# Binder edits against an Actinomycetes antibiotic biosynthesis monooxygenase

This site poses a problem of mixed chemistry: aromatic and aliphatic side chains lie beside charged ones, across helices and strands. A binder must cover the nonpolar surface while leaving polar groups either paired or open to water. The target is an antibiotic biosynthesis monooxygenase from Actinomycetes, and the binder is a 65-residue miniprotein that meets it with two helices and the loop between them. All structures and outcomes here come from computed predictions of the interface, not from measurement.

Target sequence: MLQAQPVGYWGDARLKAGVDAADVEKTMRAVMDIAREEPGYEMYAIYQSPDEIGSYRISERWVTGEDLRKHIENPDLYPYLGRFAETLDFSNAQWVHAVI

Starting binder: MTEEERVRKALAAYIEIVKDYIPIAYEDDDEFIEALVRFGRGISKLSKEETRRIAREVLEEWKRQ

Predicted complex (target, then binder):
């Protein structure tokens, strides 16, 4: 029986001063490639306003909360998360239930 | 920047990324602190004990905000 409410993550990130967007976007792609192979992966998307370079909105969807927890604790991601900490300011992070 | 300062900033960023999820995913602070330690050990050469001390300090500072 499927869980009735998959889980999601919603958050914002902004490049720190002097950071090259292309380098950060390469790191983002690496994380998304890893996430794509994780149990419970459903969706991972990163958006940017065409009018505001370096301002990102991140959206993820996972089959269960346990799957999301395993994702945030996946050691294969640690170097990339460390790089994010050096290059991005995070804000507005939210855990959400998916209604549909 | 010292290795300790780098780890502090990384742990603070990790907390900011997951904050609303902490009370759902972890039974208590000690469980979450051990997750912080695993991350911190993955990005630095500091000892487990040094990393745990930093993780406790960062989490306590975050709670005061």
């Amino acid at each position: 029986m499927l869980q009735a409410q998959p889980v999601g993550y919603w958050g914002d990130a902004r490049l720190k001063a002097g950071v090259d967007a292309a380098d950060v976007e390469k790191t983002m792609r690496a994380v998304m490639d890893i996430a794509r192979e994780e149990p419970g992966y459903e969706m991972y998307a990163i958006y940017q306003s065409p009018d505001e370079i370096g301002s990102y909105r991140i959206s993820e969807r996972w089959v269960t909360g346990e799957d999301l927890r395993k994702h945030i604790e996946n050691p294969d991601l640690y170097p990339y998360l460390g790089r994010f900490a050096e290059t991005l300011d995070f804000s507005n992070a939210q855990w959400v239930h998916a209604v549909i | 920047m010292t290795e300790e300062e780098r780890v502090r900033k990384a742990l603070a960023a990790y907390i900011e990324i997951v904050k609303d999820y902490i009370p759902i995913a972890y039974e208590d602070d000690d469980e979450f602190i051990e997750a912080l330690v695993r991350f911190g050990r993955g990005i630095s050469k500091l000892s487990k004990e040094e990393t745990r001390r930093i993780a406790r300090e960062v989490l306590e500072e975050w709670k005061r905000q």

Edits always refer to the binder, and each design is made from, and compared with, the best design so far.

## 1. F39Y

F39Y, in helix 2, lowers predicted affinity. Binder Phe39 rests against target Tyr78, Leu81 and Gly82, whereas tyrosine keeps only Tyr78, and binder Glu16 and Arg38 also lose packing contacts. The added hydroxyl probably fits this largely nonpolar patch poorly.

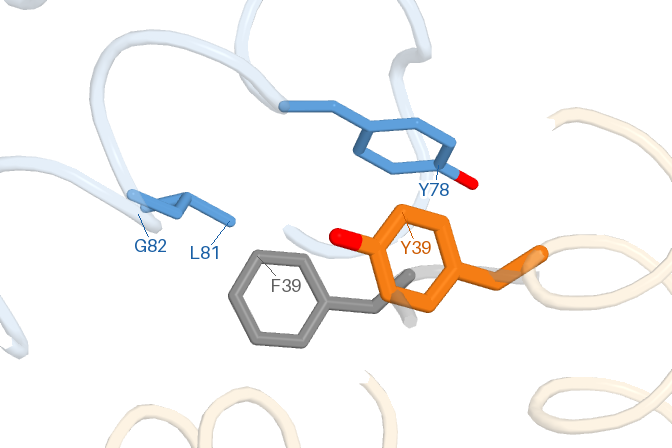
F39Y beside target Tyr78, Leu81 and Gly82, with the old side chain gray, the new one orange and target residues blue. In every panel, a dashed line is a polar contact in that particular model; the text follows the consensus of the predictions, so the two can differ.

## 2. I17V/Y21K/I24G

Predicted affinity is higher with I17V/Y21K/I24G, and all three edits are carried forward. In binder helix 1, Val17 still covers target Tyr9 and Phe90 but lacks the backbone hydrogen bond to Tyr9. In the loop, Tyr21 lay across target Gly65, Leu68, Arg69, Ile72 and Trp95; Lys21 instead hydrogen-bonds to the backbone of target Ala93. Binder Ile22 now reaches target Leu68, and Gly24 grazes the target's N-terminus. The loop may settle more comfortably, but no single edit can be credited.

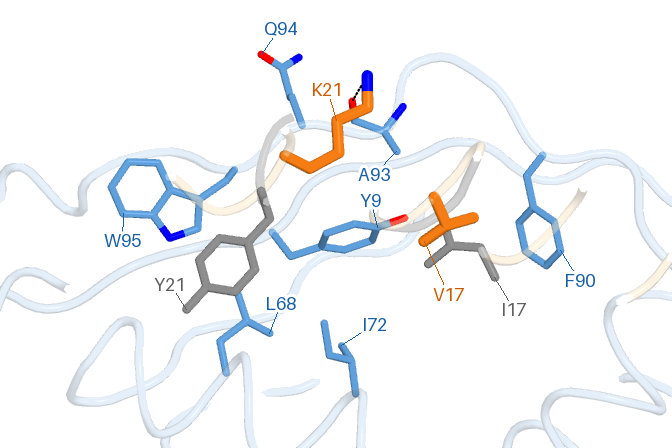
Y21K and I17V with target Tyr9, Leu68, Ile72, Phe90, Ala93 and Trp95.

## 3. F39Y

On this new background, F39Y gives lower predicted affinity. Tyrosine keeps target Tyr78 and Leu81 and hydrogen-bonds to the backbone of Leu81 and Gly82. As in design 1, however, it loses the packing against Gly82, and binder Arg38 leaves target Tyr78. The new hydrogen bonds apparently do not repay the disturbed fit.

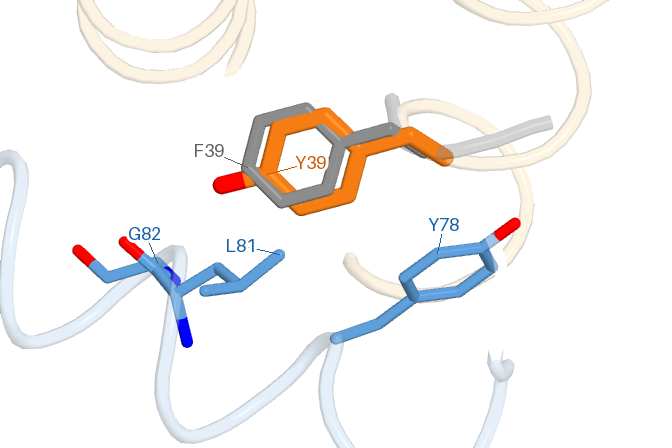
F39Y next to target Tyr78, Leu81 and Gly82.

## 4. R38L

The helix 2 edit R38L makes predicted affinity much lower. Leucine still contacts target Tyr78 but cannot replace the salt bridge from arginine to target Glu73. With no other contact changing, that charge pair is the likely reason.

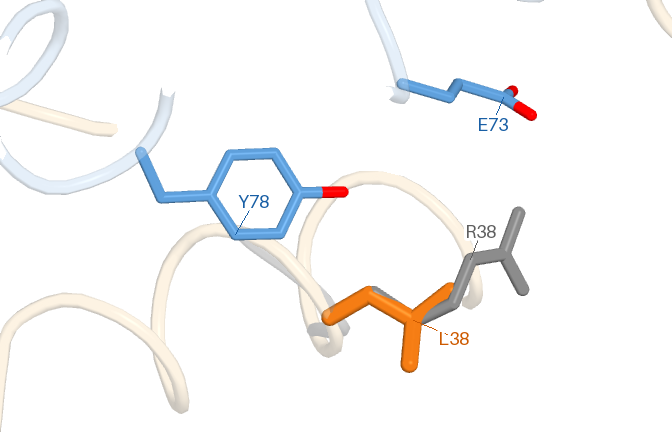
R38L with target Glu73 and Tyr78.

## 5. E16P/R38Q/I43S

With E16P/R38Q/I43S, predicted affinity is far lower. The binder cannot be placed reliably, so its new contacts are unknown. Glutamine lacks the charge that paired binder Arg38 with target Glu73, serine offers target Tyr78 less nonpolar surface than Ile43 did, and proline may distort helix 1. Any of these could contribute.

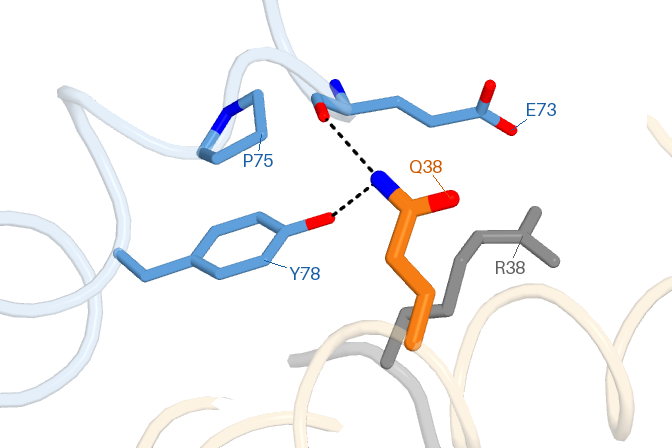
R38Q with target Glu73, Pro75 and Tyr78.

## 6. P23D

P23D leaves predicted affinity essentially unchanged and is not kept. The loop proline lies against target Trp95, while aspartate only brushes target Met1 and Leu2. The proline contact therefore seems dispensable.

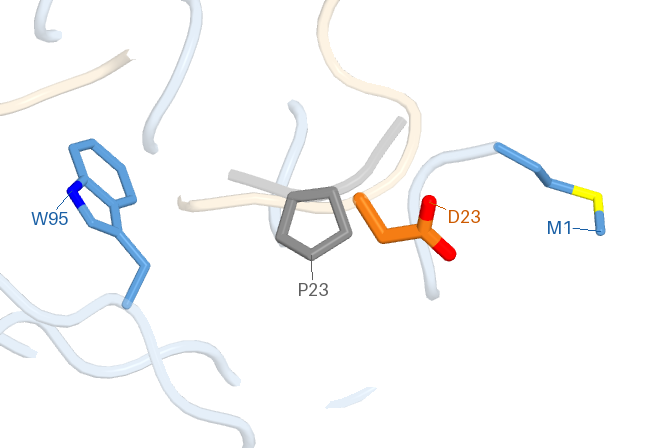
P23D with target Met1 and Trp95.

## 7. A35H

Lower predicted affinity follows A35H in helix 2. Alanine sits just at the edge of target Glu73; histidine hydrogen-bonds to it and presses against target Ile72, which binder Val18 no longer reaches. The ring may crowd an area that its neighbours already serve.

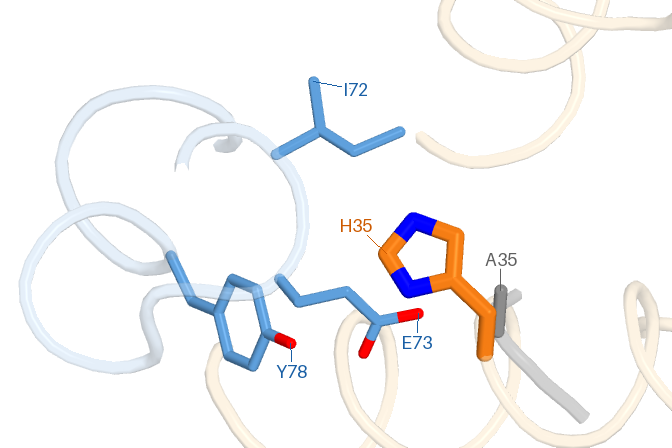
A35H with target Ile72, Glu73 and Tyr78.

## 8. V18N/K21Y/P23D

The combination V18N/K21Y/P23D has about the same predicted affinity as the best design so far, which stays in place. Binder Asn18 touches target Ile72 and Trp95, and Asp23 has no stable partner. The restored Tyr21 regains a broad footprint and its hydrogen bond to the backbone of target Gly65, but the lysine's bond to target Ala93 goes, as does the contact of binder Ile22 with target Leu68. Gains and losses may cancel.

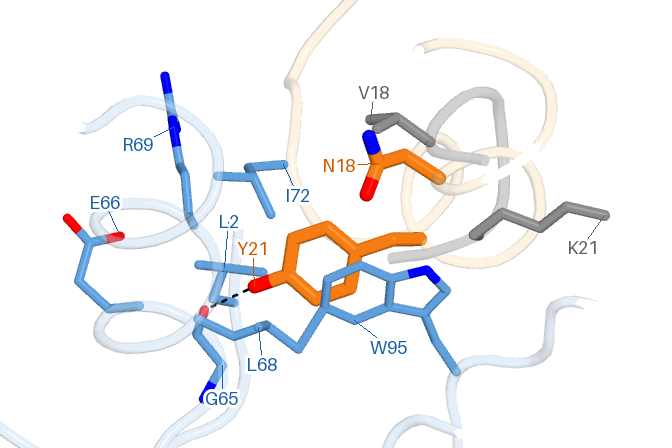
K21Y and V18N with target Gly65, Leu68, Arg69, Ile72 and Trp95.

## 9. R6I/Y14F/V18D

R6I/Y14F/V18D, all in helix 1, lowers predicted affinity. Binder Ile6 cannot keep the salt bridge to target Glu86, Phe14 lacks the hydroxyl that bonded to the backbone of target Ile72, and Asp18 sets a charge against that same nonpolar residue. Binder Arg38 and Phe39 also lose some packing. These effects cannot be separated here.

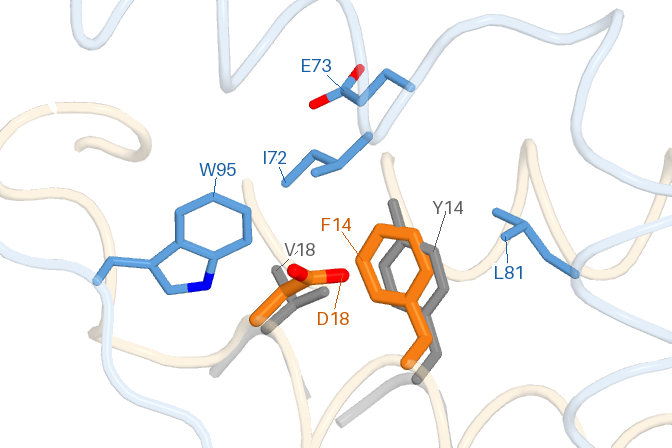
Y14F and V18D with target Ile72, Glu73, Leu81 and Trp95.

## 10. R6K/V17W/P23M

Predicted affinity holds roughly level with R6K/V17W/P23M, and the edits are not kept. Binder Trp17 retains target Phe90, exchanges Tyr9 for Leu81 and Phe84, and makes a backbone hydrogen bond to target Trp95. Meanwhile binder Lys6 lacks the salt bridge to target Glu86, Met23 finds no lasting contact, and Ile22 leaves target Leu68. Position 17 appears to have room for a large ring, at least in this combination.

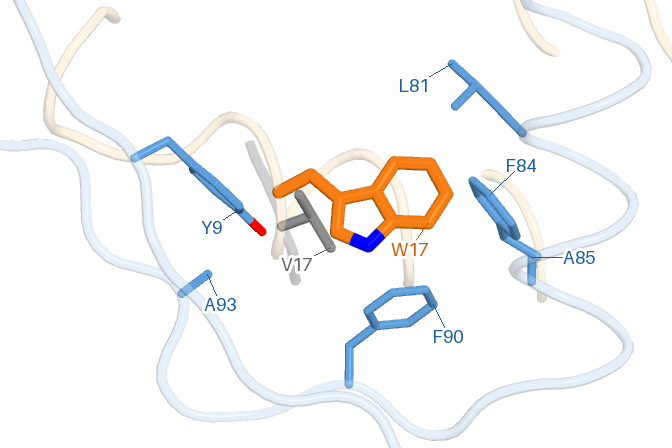
V17W with target Tyr9, Leu81, Phe84 and Phe90.

## 11. K21Y/Y26H/G42L

K21Y/Y26H/G42L gives much lower predicted affinity, and no trustworthy arrangement of the complex emerges. Beforehand, binder Tyr26 in the loop lay against target Arg69 and Glu73 and hydrogen-bonded to the latter, while binder Gly42 sat close to target Tyr78. Because Tyr21 is accommodated in other designs, suspicion falls on the shorter His26 or the bulkier Leu42, though neither is tested alone.

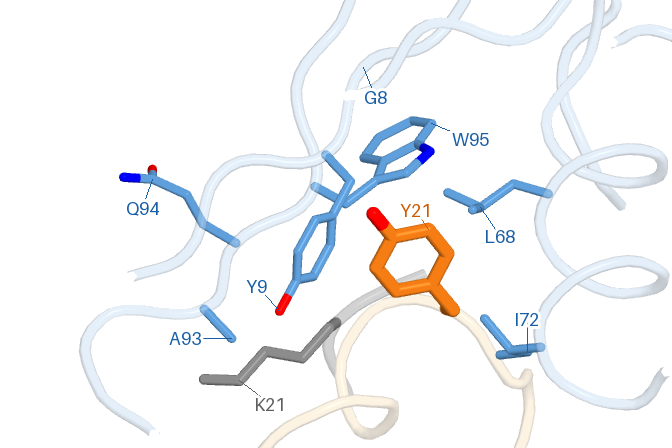
K21Y, with the variant laid onto the earlier design's pose, near target Leu68, Ile72, Ala93 and Trp95.

## 12. V18N

On its own, V18N gives higher predicted affinity and is carried forward. Asparagine, near the end of helix 1, contacts target Ile72 just as valine did. Elsewhere binder Ala35 settles against target Glu73, and binder Arg6 loses its salt bridge to target Glu86. These contacts do not clearly explain the gain.

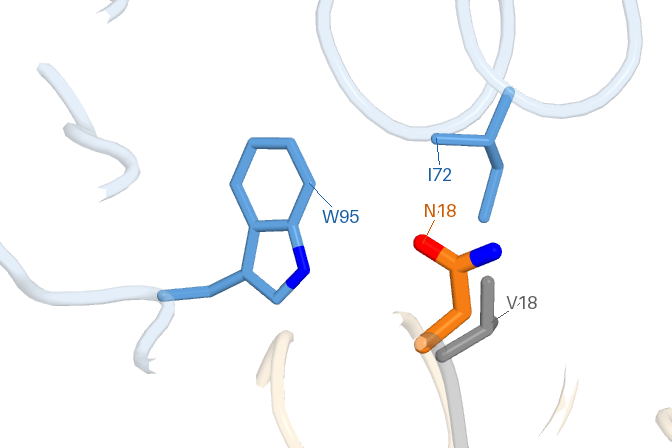
V18N with target Ile72 and Trp95.

## 13. D20F

Predicted affinity is lower with the loop edit D20F. Neither side chain engages the target consistently, and binder Ile22 even gains target Ile72, so the contacts offer no explanation. Trading a well-solvated charge for an exposed nonpolar ring is one possible cost.

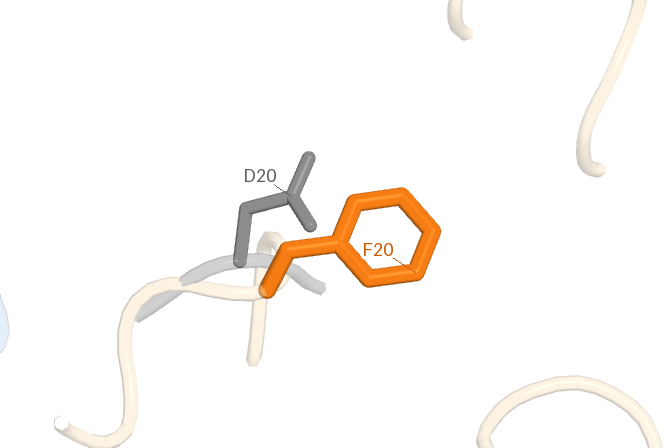
D20F, with no target residue near enough to be drawn.

## 14. G42K

G42K, in helix 2, lowers predicted affinity. Glycine scarcely reaches target Tyr78; lysine lies along both Tyr78 and Pro79, but binder Ile43 loses its own contact with Tyr78. A long side chain here may displace a better-suited neighbour, and a need for little bulk would also fit design 11.

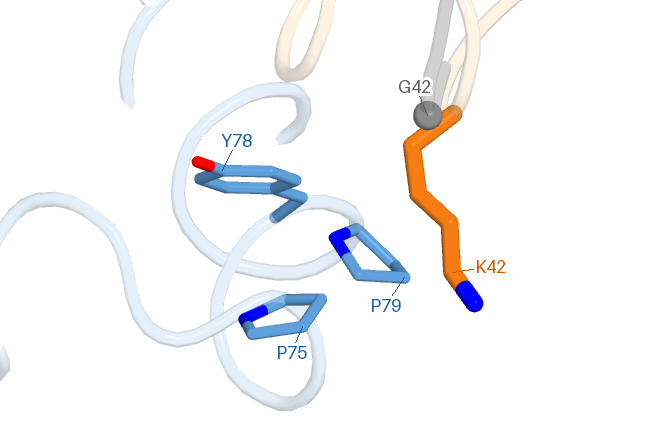
G42K with target Pro75, Tyr78 and Pro79.

## 15. R6K

R6K makes no appreciable difference to predicted affinity, so arginine stays. On this background, both side chains only skim target Glu86. New contacts from binder Lys9 to target Ala85 and from binder Tyr14 to target Leu81 bring no evident benefit.

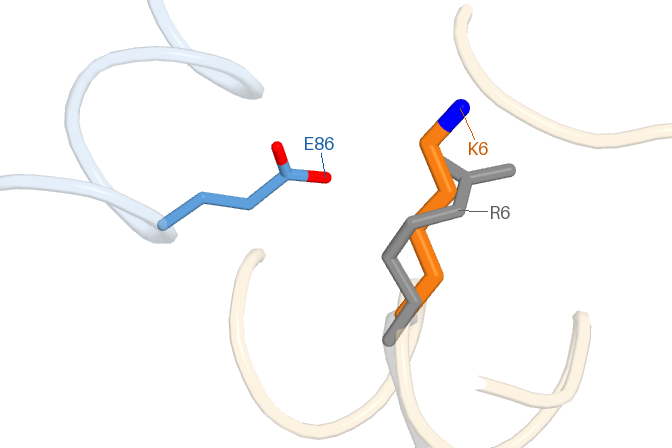
R6K beside target Glu86.

## 16. Y14I

Much lower predicted affinity results from Y14I in helix 1. Tyrosine hydrogen-bonds to the backbone of target Ile72, whereas the shorter isoleucine makes only glancing contact with target Leu81. Binder Asn18 also loses Ile72. Tyrosine's reach and hydroxyl probably both matter, consistent with design 9.

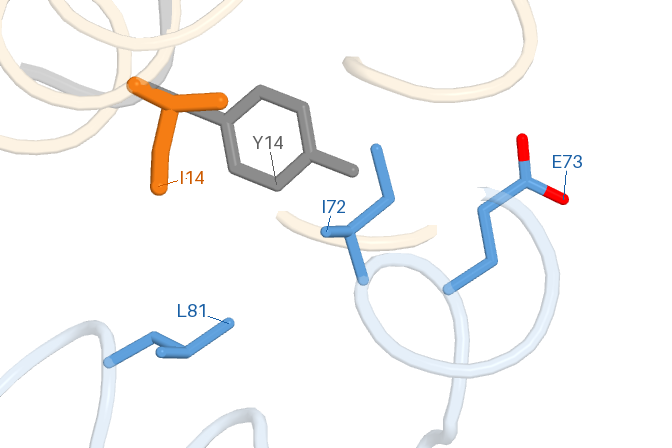
Y14I with target Ile72, Glu73 and Leu81.

## The resulting design and its interface

The best design overall is design 12, which carries I17V/V18N/Y21K/I24G. Its predicted affinity is much higher than that of the starting binder, and its interface is modelled with confidence.

Final binder: MTEEERVRKALAAYIEVNKDKIPGAYEDDDEFIEALVRFGRGISKLSKEETRRIAREVLEEWKRQ

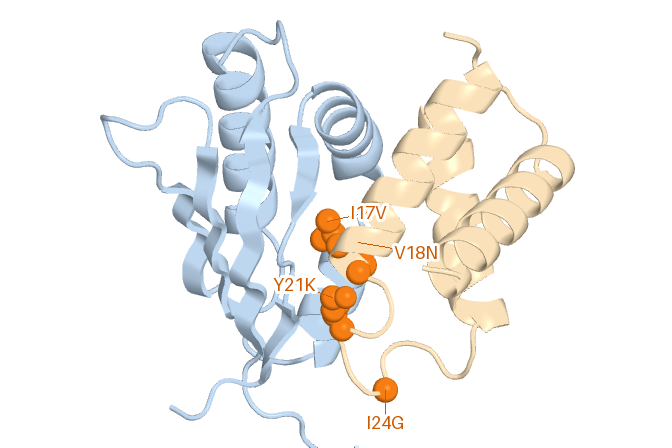
The whole final complex, with the target pale blue, the binder pale orange and the side chains that differ from the start as orange spheres.

The predictions favor a binder with specific polar partners for target Ile72 and Glu73. Binder Tyr14 bonds to the Ile72 backbone and Arg38 pairs with Glu73; replacing either with an aliphatic residue sharply lowers predicted affinity. Binder Tyr26 also bonds to Glu73, though its contribution is not isolated.

Around these anchors, the favored design supplies nonpolar cover: binder Phe39 and Ile43 over target Tyr78, with Phe39 also on Leu81, and binder Ala13 and Val17 across target Ala85, Phe90 and Tyr9. In the binder loop, Lys21 meets target Ala93 and Trp95, and Ile22 meets target Gly65 and Leu68. Asparagine is preferred to valine at binder position 18, while Val17, Lys21 and Gly24 are supported only as a set. Positions 6 and 23 tolerate some change.

The predictions argue against a hydroxyl on the ring at binder position 39, bulky replacements for Ala35 or Gly42, and phenylalanine at position 20. On this surface they favor keeping the polar anchors and the close nonpolar fit over adding contacts that disturb them.